Substitutions in a nanobody against a DUF4258 domain-containing protein

Target, a DUF4258 domain-containing protein from an uncultured archaeon: MKIIFTNHAKVKFKILERHGFKITEDHIKETVENPASKTHGRKDRLIMQRPFDDTHMLRVICEVESNDNVKVIMFYPARRDRYEN

Starting nanobody, numbered sequentially along the chain: EVQLVESGGGLVQPGGSLRLSCAASGRTSDIFAMGWFRQAPGQEREFVALILWELGITDYSDSAKGRFTISRDNAKNTVYLQMNSLKPEDTGVYFCAANSIYSDDWDYWGQGTQVTVSS

Structure prediction before any mutation:
């Protein structure tokens, strides 16, 4: 499994870090490889989540490509009280 | 799908102010970010400001910093651009855009609202 980041995804790392969310490629890889929650979203996307800190999950939306590469479409910190069950 | 409708454009003197609005409808729960872009005649569309919907994080172009403020009203699914200290260089069509959680780029666009700064 190879995880692919787009240029837009890489820009989001910088924006989130400036505002106190230090999310790394390793956090995203761990979420994709070992999700605490995995669901199917719209447009054939997978939505994967894993605890990030005391108040947030890391949510990753991705697409599995035909060669089993995983393209990261979107990621962001999501408040845990809205997404935990 | 998401639909975006801008309003609030008009004619204003240099140094004046305008407040643009962008109302979002449709699958608004899919929205990750909203933003404003502008385009002057003969120019490429350029980024002005964005807000991350749930997080409230904002970012601005260099030309907008200190003069423009992006904000949101969650109850109305509406984003505002408060533009102060307007200059003739700010003249152009202002487009609202949305980035859904299912796209790595801006995937929804409004029709645009004209802003003209002229004496």
């Amino acid at each position: 499994m190879k995880i692919i980041f787009t240029n837009h995804a890489k820009v989001k790392f910088k924006i989130l870090e400036r505002h106190g969310f230090k999310i790394t490629e390793d956090h995203i890889k761990e979420t994709v490889e070992n999700p605490a929650s995995k669901t199917h979203g719209r447009k054939d996307r997978l939505i994967m989540q894993r605890p990030f800190d005391d108040t947030h999950m890391l949510r990753v939306i991705c697409e599995v490509e035909s060669n089993d590469n995983v393209k990261v479409i979107m990621f962001y910190p999501a408040r845990r009280d809205r997404y935990e069950n | 799908e998401v639909q975006l409708v801008e309003s609030g454009g008009g004619l204003v003197q240099p140094g004046g102010s305008l407040r643009l609005s962008c109302a979002a409808s449709g699958r608004t729960s899919d929205i990750f970010a909203m933003g404003w872009f502008r385009q002057a005649p003969g120019q490429e569309r350029e980024f002005v400001a964005l807000i991350l919907w749930e997080l409230g994080i904002t970012d601005y172009s260099d030309s907008a910093k200190g003069r423009f403020t992006i904000s949101r009203d969650n109850a109305k699914n509406t984003v505002y651009l408060q533009m102060n200290s307007l200059k003739p260089e700010d003249t152009g069509v202002y487009f609202c855009a949305a980035n859904s959680i299912y796209s790595d780029d801006w995937d929804y666009w409004g029709q645009g609202t004209q802003v003209t700064v002229s004496s």

All structures and effects described here are computed predictions, and none has been confirmed by experiment.

1. L52D and D59Y in CDR2, together with Y102E in CDR3, are predicted to be severely damaging relative to the reference, the best design so far and at this point the starting nanobody. In the reference, binder L52 grazes target L16 and binder D59 forms a salt bridge with target R18. Binder Y102 lies against target G41, R42 and R45 and makes backbone hydrogen bonds there. The variant gives up a charge pair and an aromatic contact at once and has no reliable pose, so the loss cannot be assigned to one substitution.

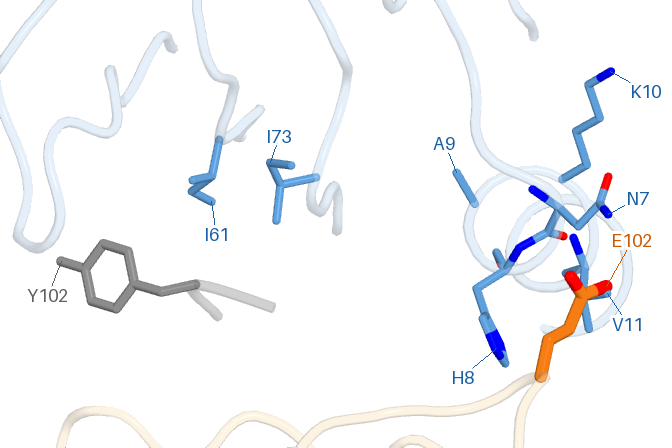
Y102E overlaid on the reference pose near target H8, I61 and I73, with the old side chain in gray, the new one in orange and target residues in blue. These views use one predicted model apiece and draw its polar contacts as dashes; the text goes by what most predictions agree on, which may be fewer bonds.

2. With N99I, Y102D and D104Y, all in CDR3, the predicted effect is strongly negative. Binder N99 has only marginal contact with target M74 in the reference, while binder D104 rests on target T6 and I73. No dependable pose emerges. Replacing the ring at 102 with a short acid may contribute, but the other substitutions could matter as much.

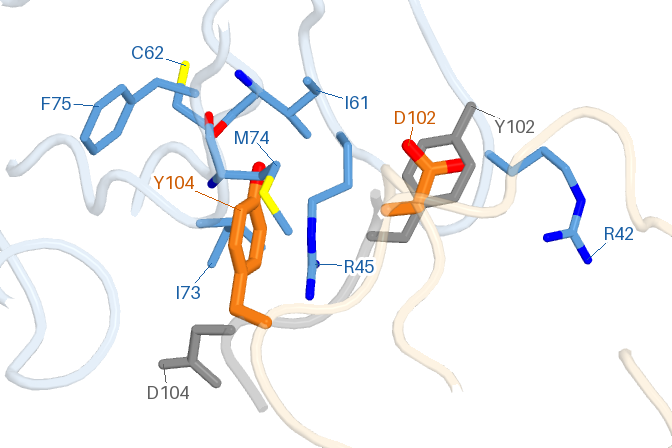
Y102D and D104Y overlaid on the reference pose, with target R42, R45, I61 and I73.

3. D30S, in CDR1, is predicted to be very harmful. The binder's aspartate forms a salt bridge with R42 on a target strand, and with serine the nanobody can no longer be placed with confidence. Serine is polar but uncharged, so the result suggests that this arginine needs an acidic partner.

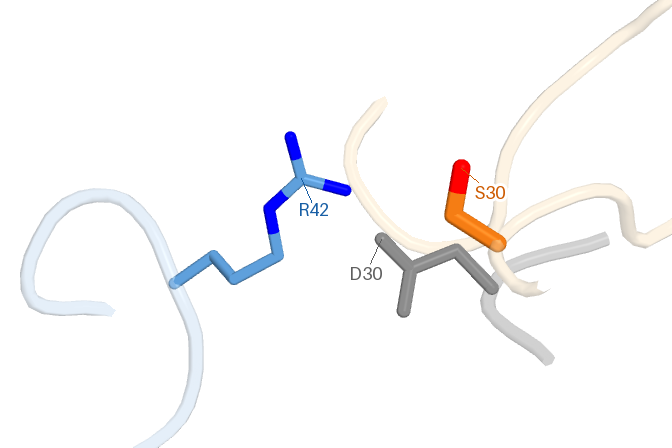
D30S beside target R42.

4. The CDR3 variant I101F, Y102W and D105S outperforms the reference in silico. Binder F101 keeps the isoleucine's contact with target Y76 and adds I61. Binder W102 still covers target G41, R42 and R45, and extends to K43, I47 and I61. It retains the backbone hydrogen bond to R45, though not the bond to the R42 backbone. Binder S105 gives up the aspartate's hydrogen bond and packing with target H8, which now bonds to binder N99 and lies against binder W106. Larger rings plausibly cover the target's strands better, but this comparison alone credits no single substitution. All three are carried into the new reference.

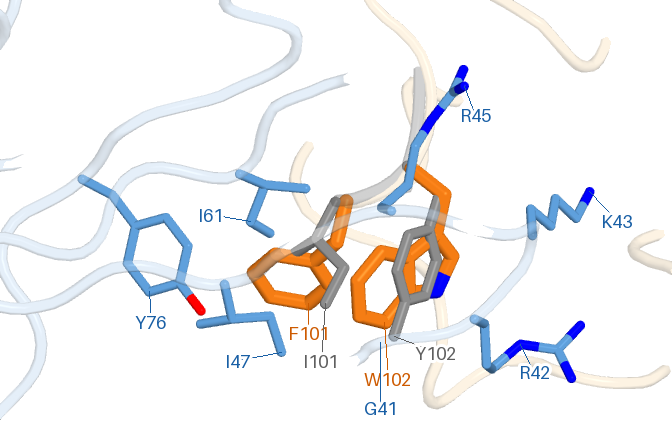
Y102W and I101F with target G41, R42, K43, R45, I47, I61 and Y76.

5. Combining R27Q in CDR1, L55Y in CDR2 and D104N in CDR3 is predicted to make the nanobody bind far more weakly. In the reference, binder R27 leans on target R42 despite their like charges, and binder L55 sits on target P77. Binder D104 now has a salt bridge to target K71. Any relief of repulsion at 27 is not enough to preserve a credible pose. Neutralizing D104 is one possible cause, inseparable here from the others.

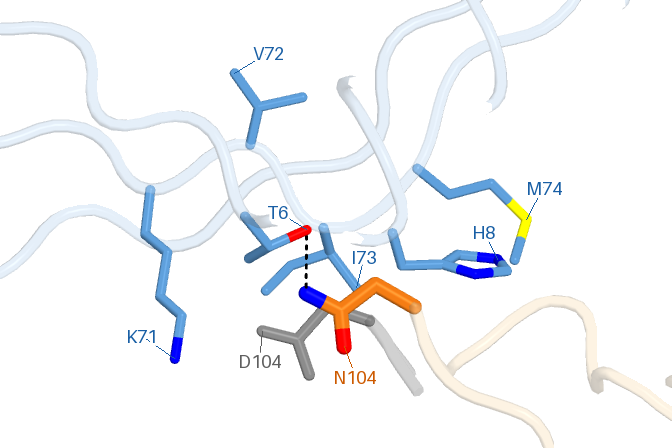
D104N among target T6, H8, K71 and I73.

6. W102Y, which restores the starting residue at this CDR3 position, underperforms in silico. Tyrosine keeps the contacts with target G41, R42, R45 and I61 and the backbone hydrogen bond to R45, but falls short of K43 and I47. This reversion isolates a contribution from tryptophan, whose broader ring system probably covers more of the aliphatic surface offered by these side chains. W102 stays.

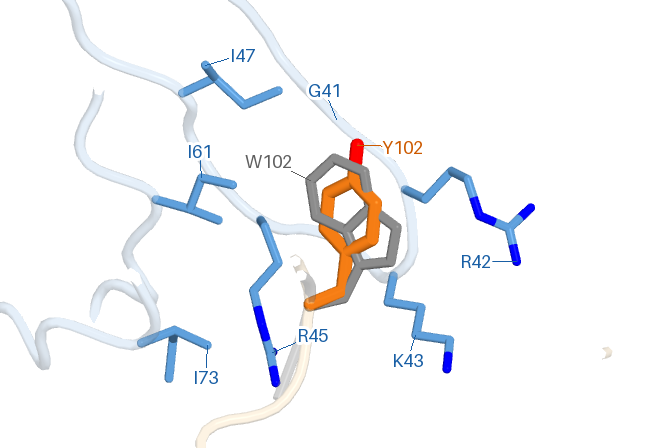
W102Y with target G41, R42, K43, R45, I47 and I61.

7. S105G, in CDR3, is predicted to be tolerated, with essentially no change. Serine and glycine both only brush target H8, so the serine side chain appears to add little to the interface. The reference keeps S105.

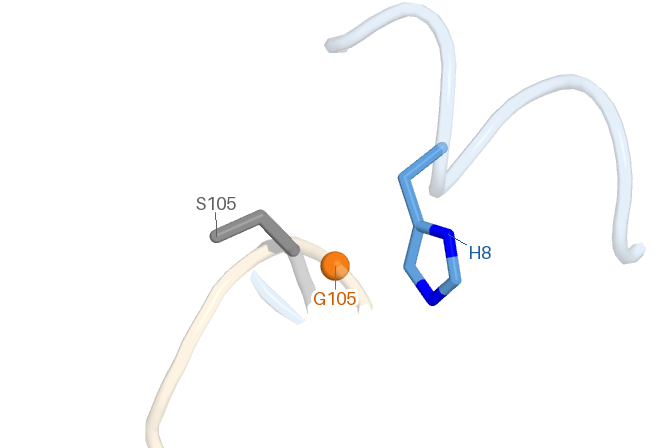
S105G next to target H8.

8. F32L in CDR1, L50S in CDR2 and S103I in CDR3 together have a large negative predicted effect. Binder F32 normally nestles against target K12, M74 and Y76, binder L50 contacts target I15, and binder S103 is at the margin of target I73 and M74. The variant shrinks two hydrophobic side chains and enlarges a small one. Lost packing and crowding are both conceivable, and there is no trustworthy pose to distinguish them.

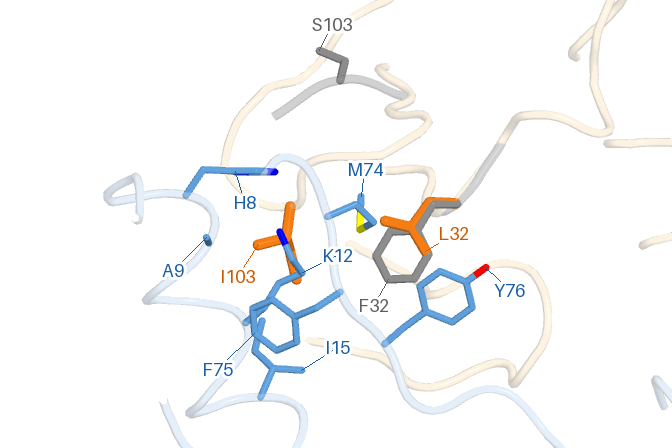
F32L and S103I overlaid on the reference pose, with target K12, I15, M74 and Y76.

9. F101W, in CDR3, is predicted to bind more weakly. Tryptophan still meets target I61 and Y76 and also reaches target R59, so the contacts do not explain the decline. The larger ring may fit less comfortably here, although it suits the neighboring position 102. F101 is retained.

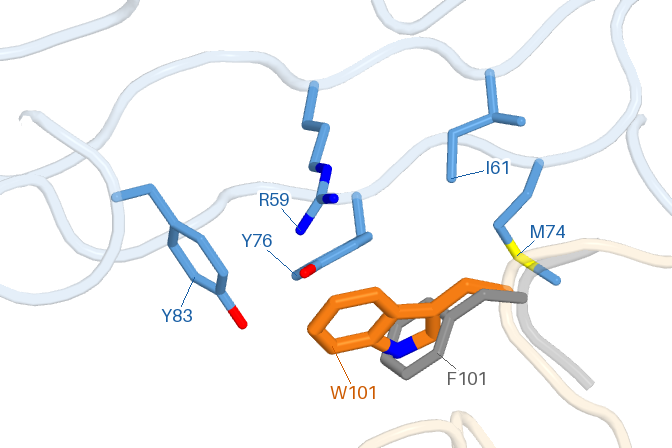
F101W with target R59, I61 and Y76.

10. W106S, in CDR3, is predicted to be highly damaging. The binder's tryptophan lies against H8 on a target helix, and without it no convincing pose is found. Serine cannot offer the histidine a comparable surface. The tryptophan may also support the shape of CDR3 itself.

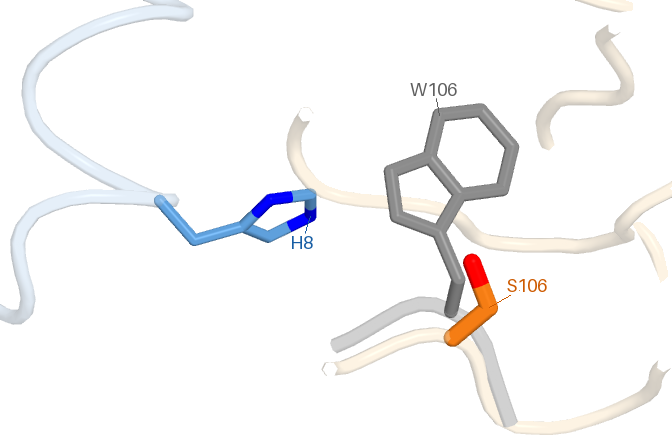
W106S overlaid on the reference pose beside target H8.

11. For D104L, also in CDR3, the predicted effect is sharply negative. The aspartate contacts target T6 and I73 and pairs with target K71, whereas the leucine variant has no well-defined pose. Leucine might seem a good neighbor for I73, but it cannot form the salt bridge. The position appears to need the charge or polarity of aspartate more than added hydrophobic surface.

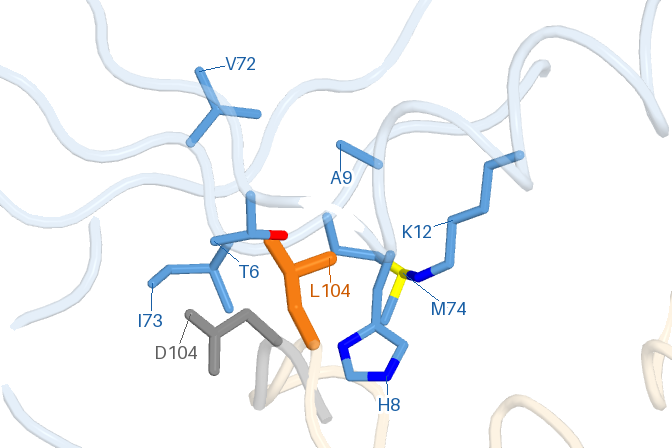
D104L among target T6, H8, I73 and M74.

12. S105L, in CDR3, underperforms by a wide margin in silico. Leucine makes fuller contact with target H8 than serine does, and binder D104 gains a hydrogen bond to target T6. However, binder N99 loses its hydrogen bond to H8, D104 loses its salt bridge to target K71, and binder D59 no longer rests on target I15. Since glycine is tolerated at 105, the likely problem is bulk that displaces other contacts.

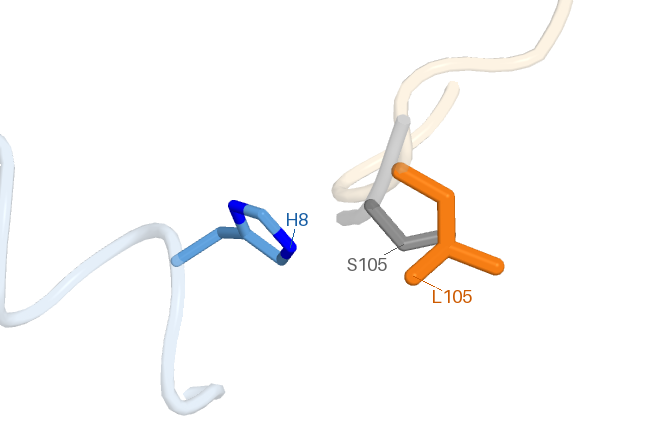
S105L beside target H8.

13. L52M, in CDR2, is predicted to be advantageous. Where leucine only skims target L16, methionine settles against K12, I15 and L16 on the target helix. Its longer, unbranched side chain probably reaches a hydrophobic patch that branched leucine largely misses, including the aliphatic part of the lysine. M52 is carried into the new reference.

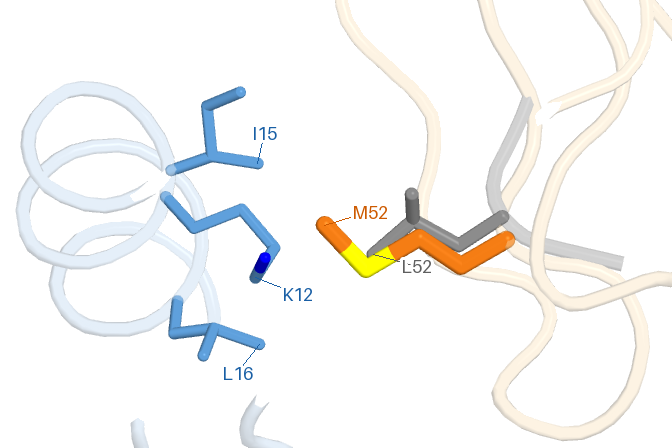
L52M with target K12, I15 and L16.

14. N99H, in CDR3, is predicted to be harmful. The asparagine's hydrogen bond to target H8 gives way to faint contacts with H8 and M74, and binder M52 loses its contact with target K12. Histidine can form hydrogen bonds too, but its ring seems to have the wrong geometry for this one. The reference keeps N99.

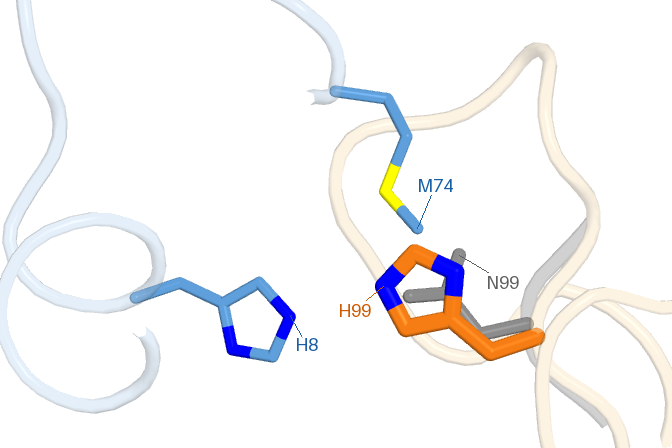
N99H near target H8 and M74.

15. With L55D in CDR2, the nanobody is predicted to bind more weakly. Leucine rests on target P77, whereas aspartate makes only glancing contact with target H56, P77 and R79. No salt bridge to the arginine appears, so the substitution seems to trade useful nonpolar packing for an unpaired charge.

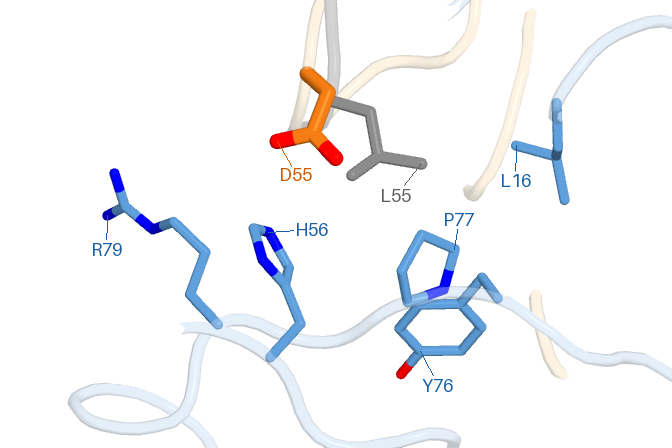
L55D near target H56, P77 and R79.

16. R27M and D30E in CDR1, with D59Y in CDR2, underperform the reference in silico. Binder M27 removes the like-charge pairing with target R42 but also most of the contact, while binder E30 preserves the salt bridge to R42. Binder Y59 stays on target I15 and loses the salt bridge to target R18. Elsewhere, the backbone hydrogen bond from binder T58 to target H19 disappears, as does the contact of binder F101 with target I61. The missing R18 charge pair is a plausible cause, though it is not tested alone.

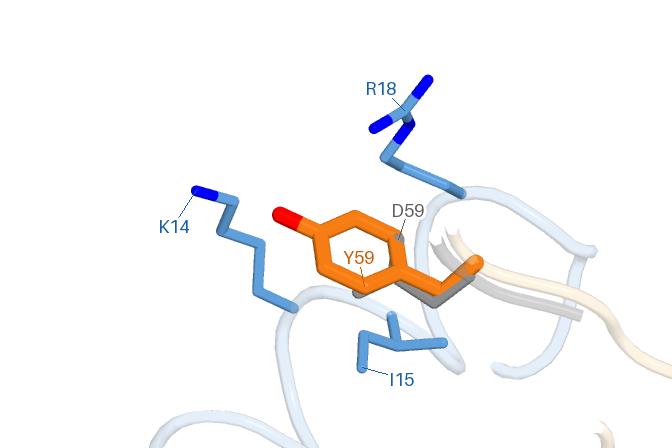
D59Y with target K14, I15 and R18.

17. T58L, in CDR2, is predicted to be harmless but brings no gain. The hydrogen bond to target H19 uses the binder's backbone and survives the change of side chain. Binder E54 loses its salt bridge to target R82 without an evident cost, which suggests that this pair is of minor importance. T58 remains in the reference.

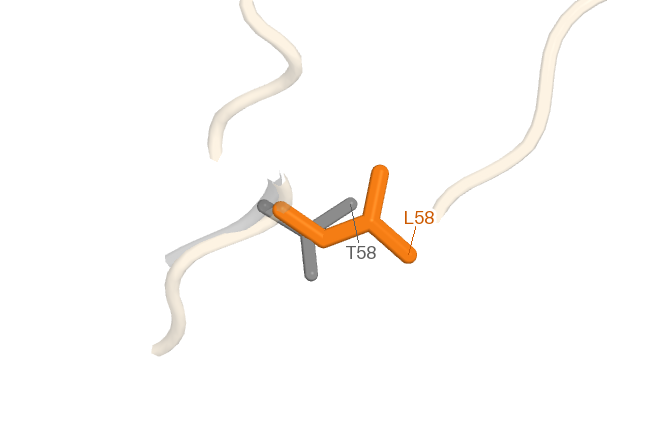
T58L, with no target residue close enough to be drawn.

18. D30N in CDR1, combined with F101E and W102Y in CDR3, is predicted to be severely damaging. The variant removes the charge that pairs binder position 30 with target R42, puts an acid where a ring meets target I61 and Y76, and shrinks the ring at 102. It has no reliable pose. The result agrees with the single substitutions D30S and W102Y, but the share of each change is unknown.

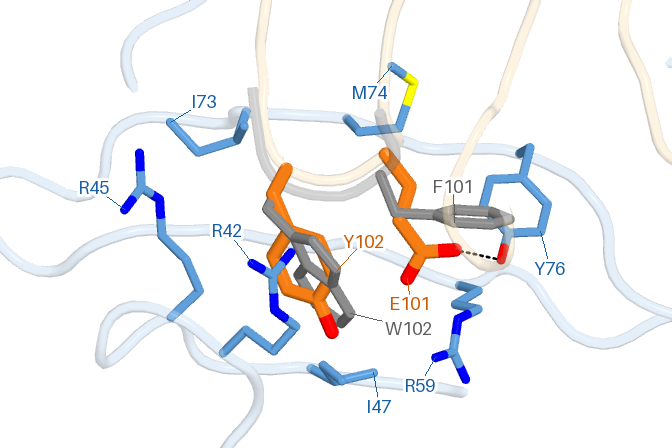
W102Y and F101E with target R42, R45, I47 and Y76.

19. The predicted effect of F32M, in CDR1, is negative. Phenylalanine spans target K12, M74 and Y76, while methionine keeps only M74. A flat ring appears better suited to bridging the target's helix and strand than the flexible chain that works at position 52. F32 is retained.

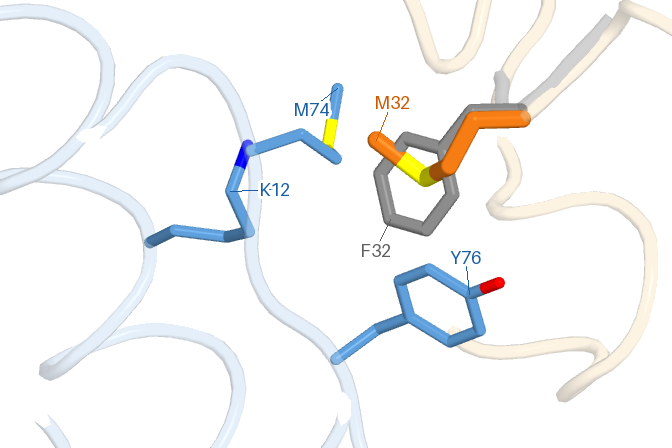
F32M with target K12, M74 and Y76.

The best design overall is variant 13, which carries L52M, I101F, Y102W and D105S. It is predicted to bind far more tightly than the starting nanobody, although its modelled interface is only moderately confident.

Its sequence is: EVQLVESGGGLVQPGGSLRLSCAASGRTSDIFAMGWFRQAPGQEREFVALIMWELGITDYSDSAKGRFTISRDNAKNTVYLQMNSLKPEDTGVYFCAANSFWSDSWDYWGQGTQVTVSS

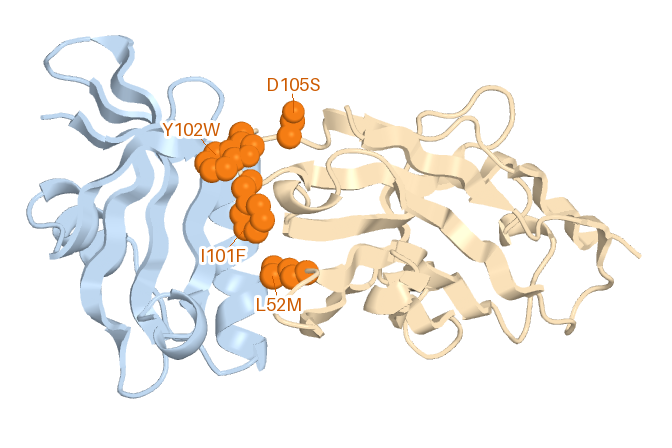
The final complex, with the target in pale blue, the binder in pale orange and side chains that differ from the start as orange spheres.

Against this target, the predictions favor aromatic side chains matched in size to their sites. Binder W102 covers the target surface from G41 to I47 and I61, and does better than tyrosine. Binder F101 meets target I61 and Y76, and does better than tryptophan. Binder F32 bridges target K12, M74 and Y76, and binder W106 lies against target H8. In CDR2, the favored nonpolar side chains are methionine at 52, for target K12, I15 and L16, and leucine at 55, for target P77.

The predictions also favor polar partners around this packing: acids at binder 30 and 104 for target R42 and K71, and asparagine at 99 for target H8. An acid at binder 59 for target R18 is probably useful too, though it is only ever changed in combinations. Position 105 is best kept small, while position 58 accepts either threonine or leucine. The changes to avoid, by these predictions, are removing the charge at 30 or 104, shrinking the rings at 32, 102 or 106, placing an acid at 55, and adding bulk at 99, 101 or 105.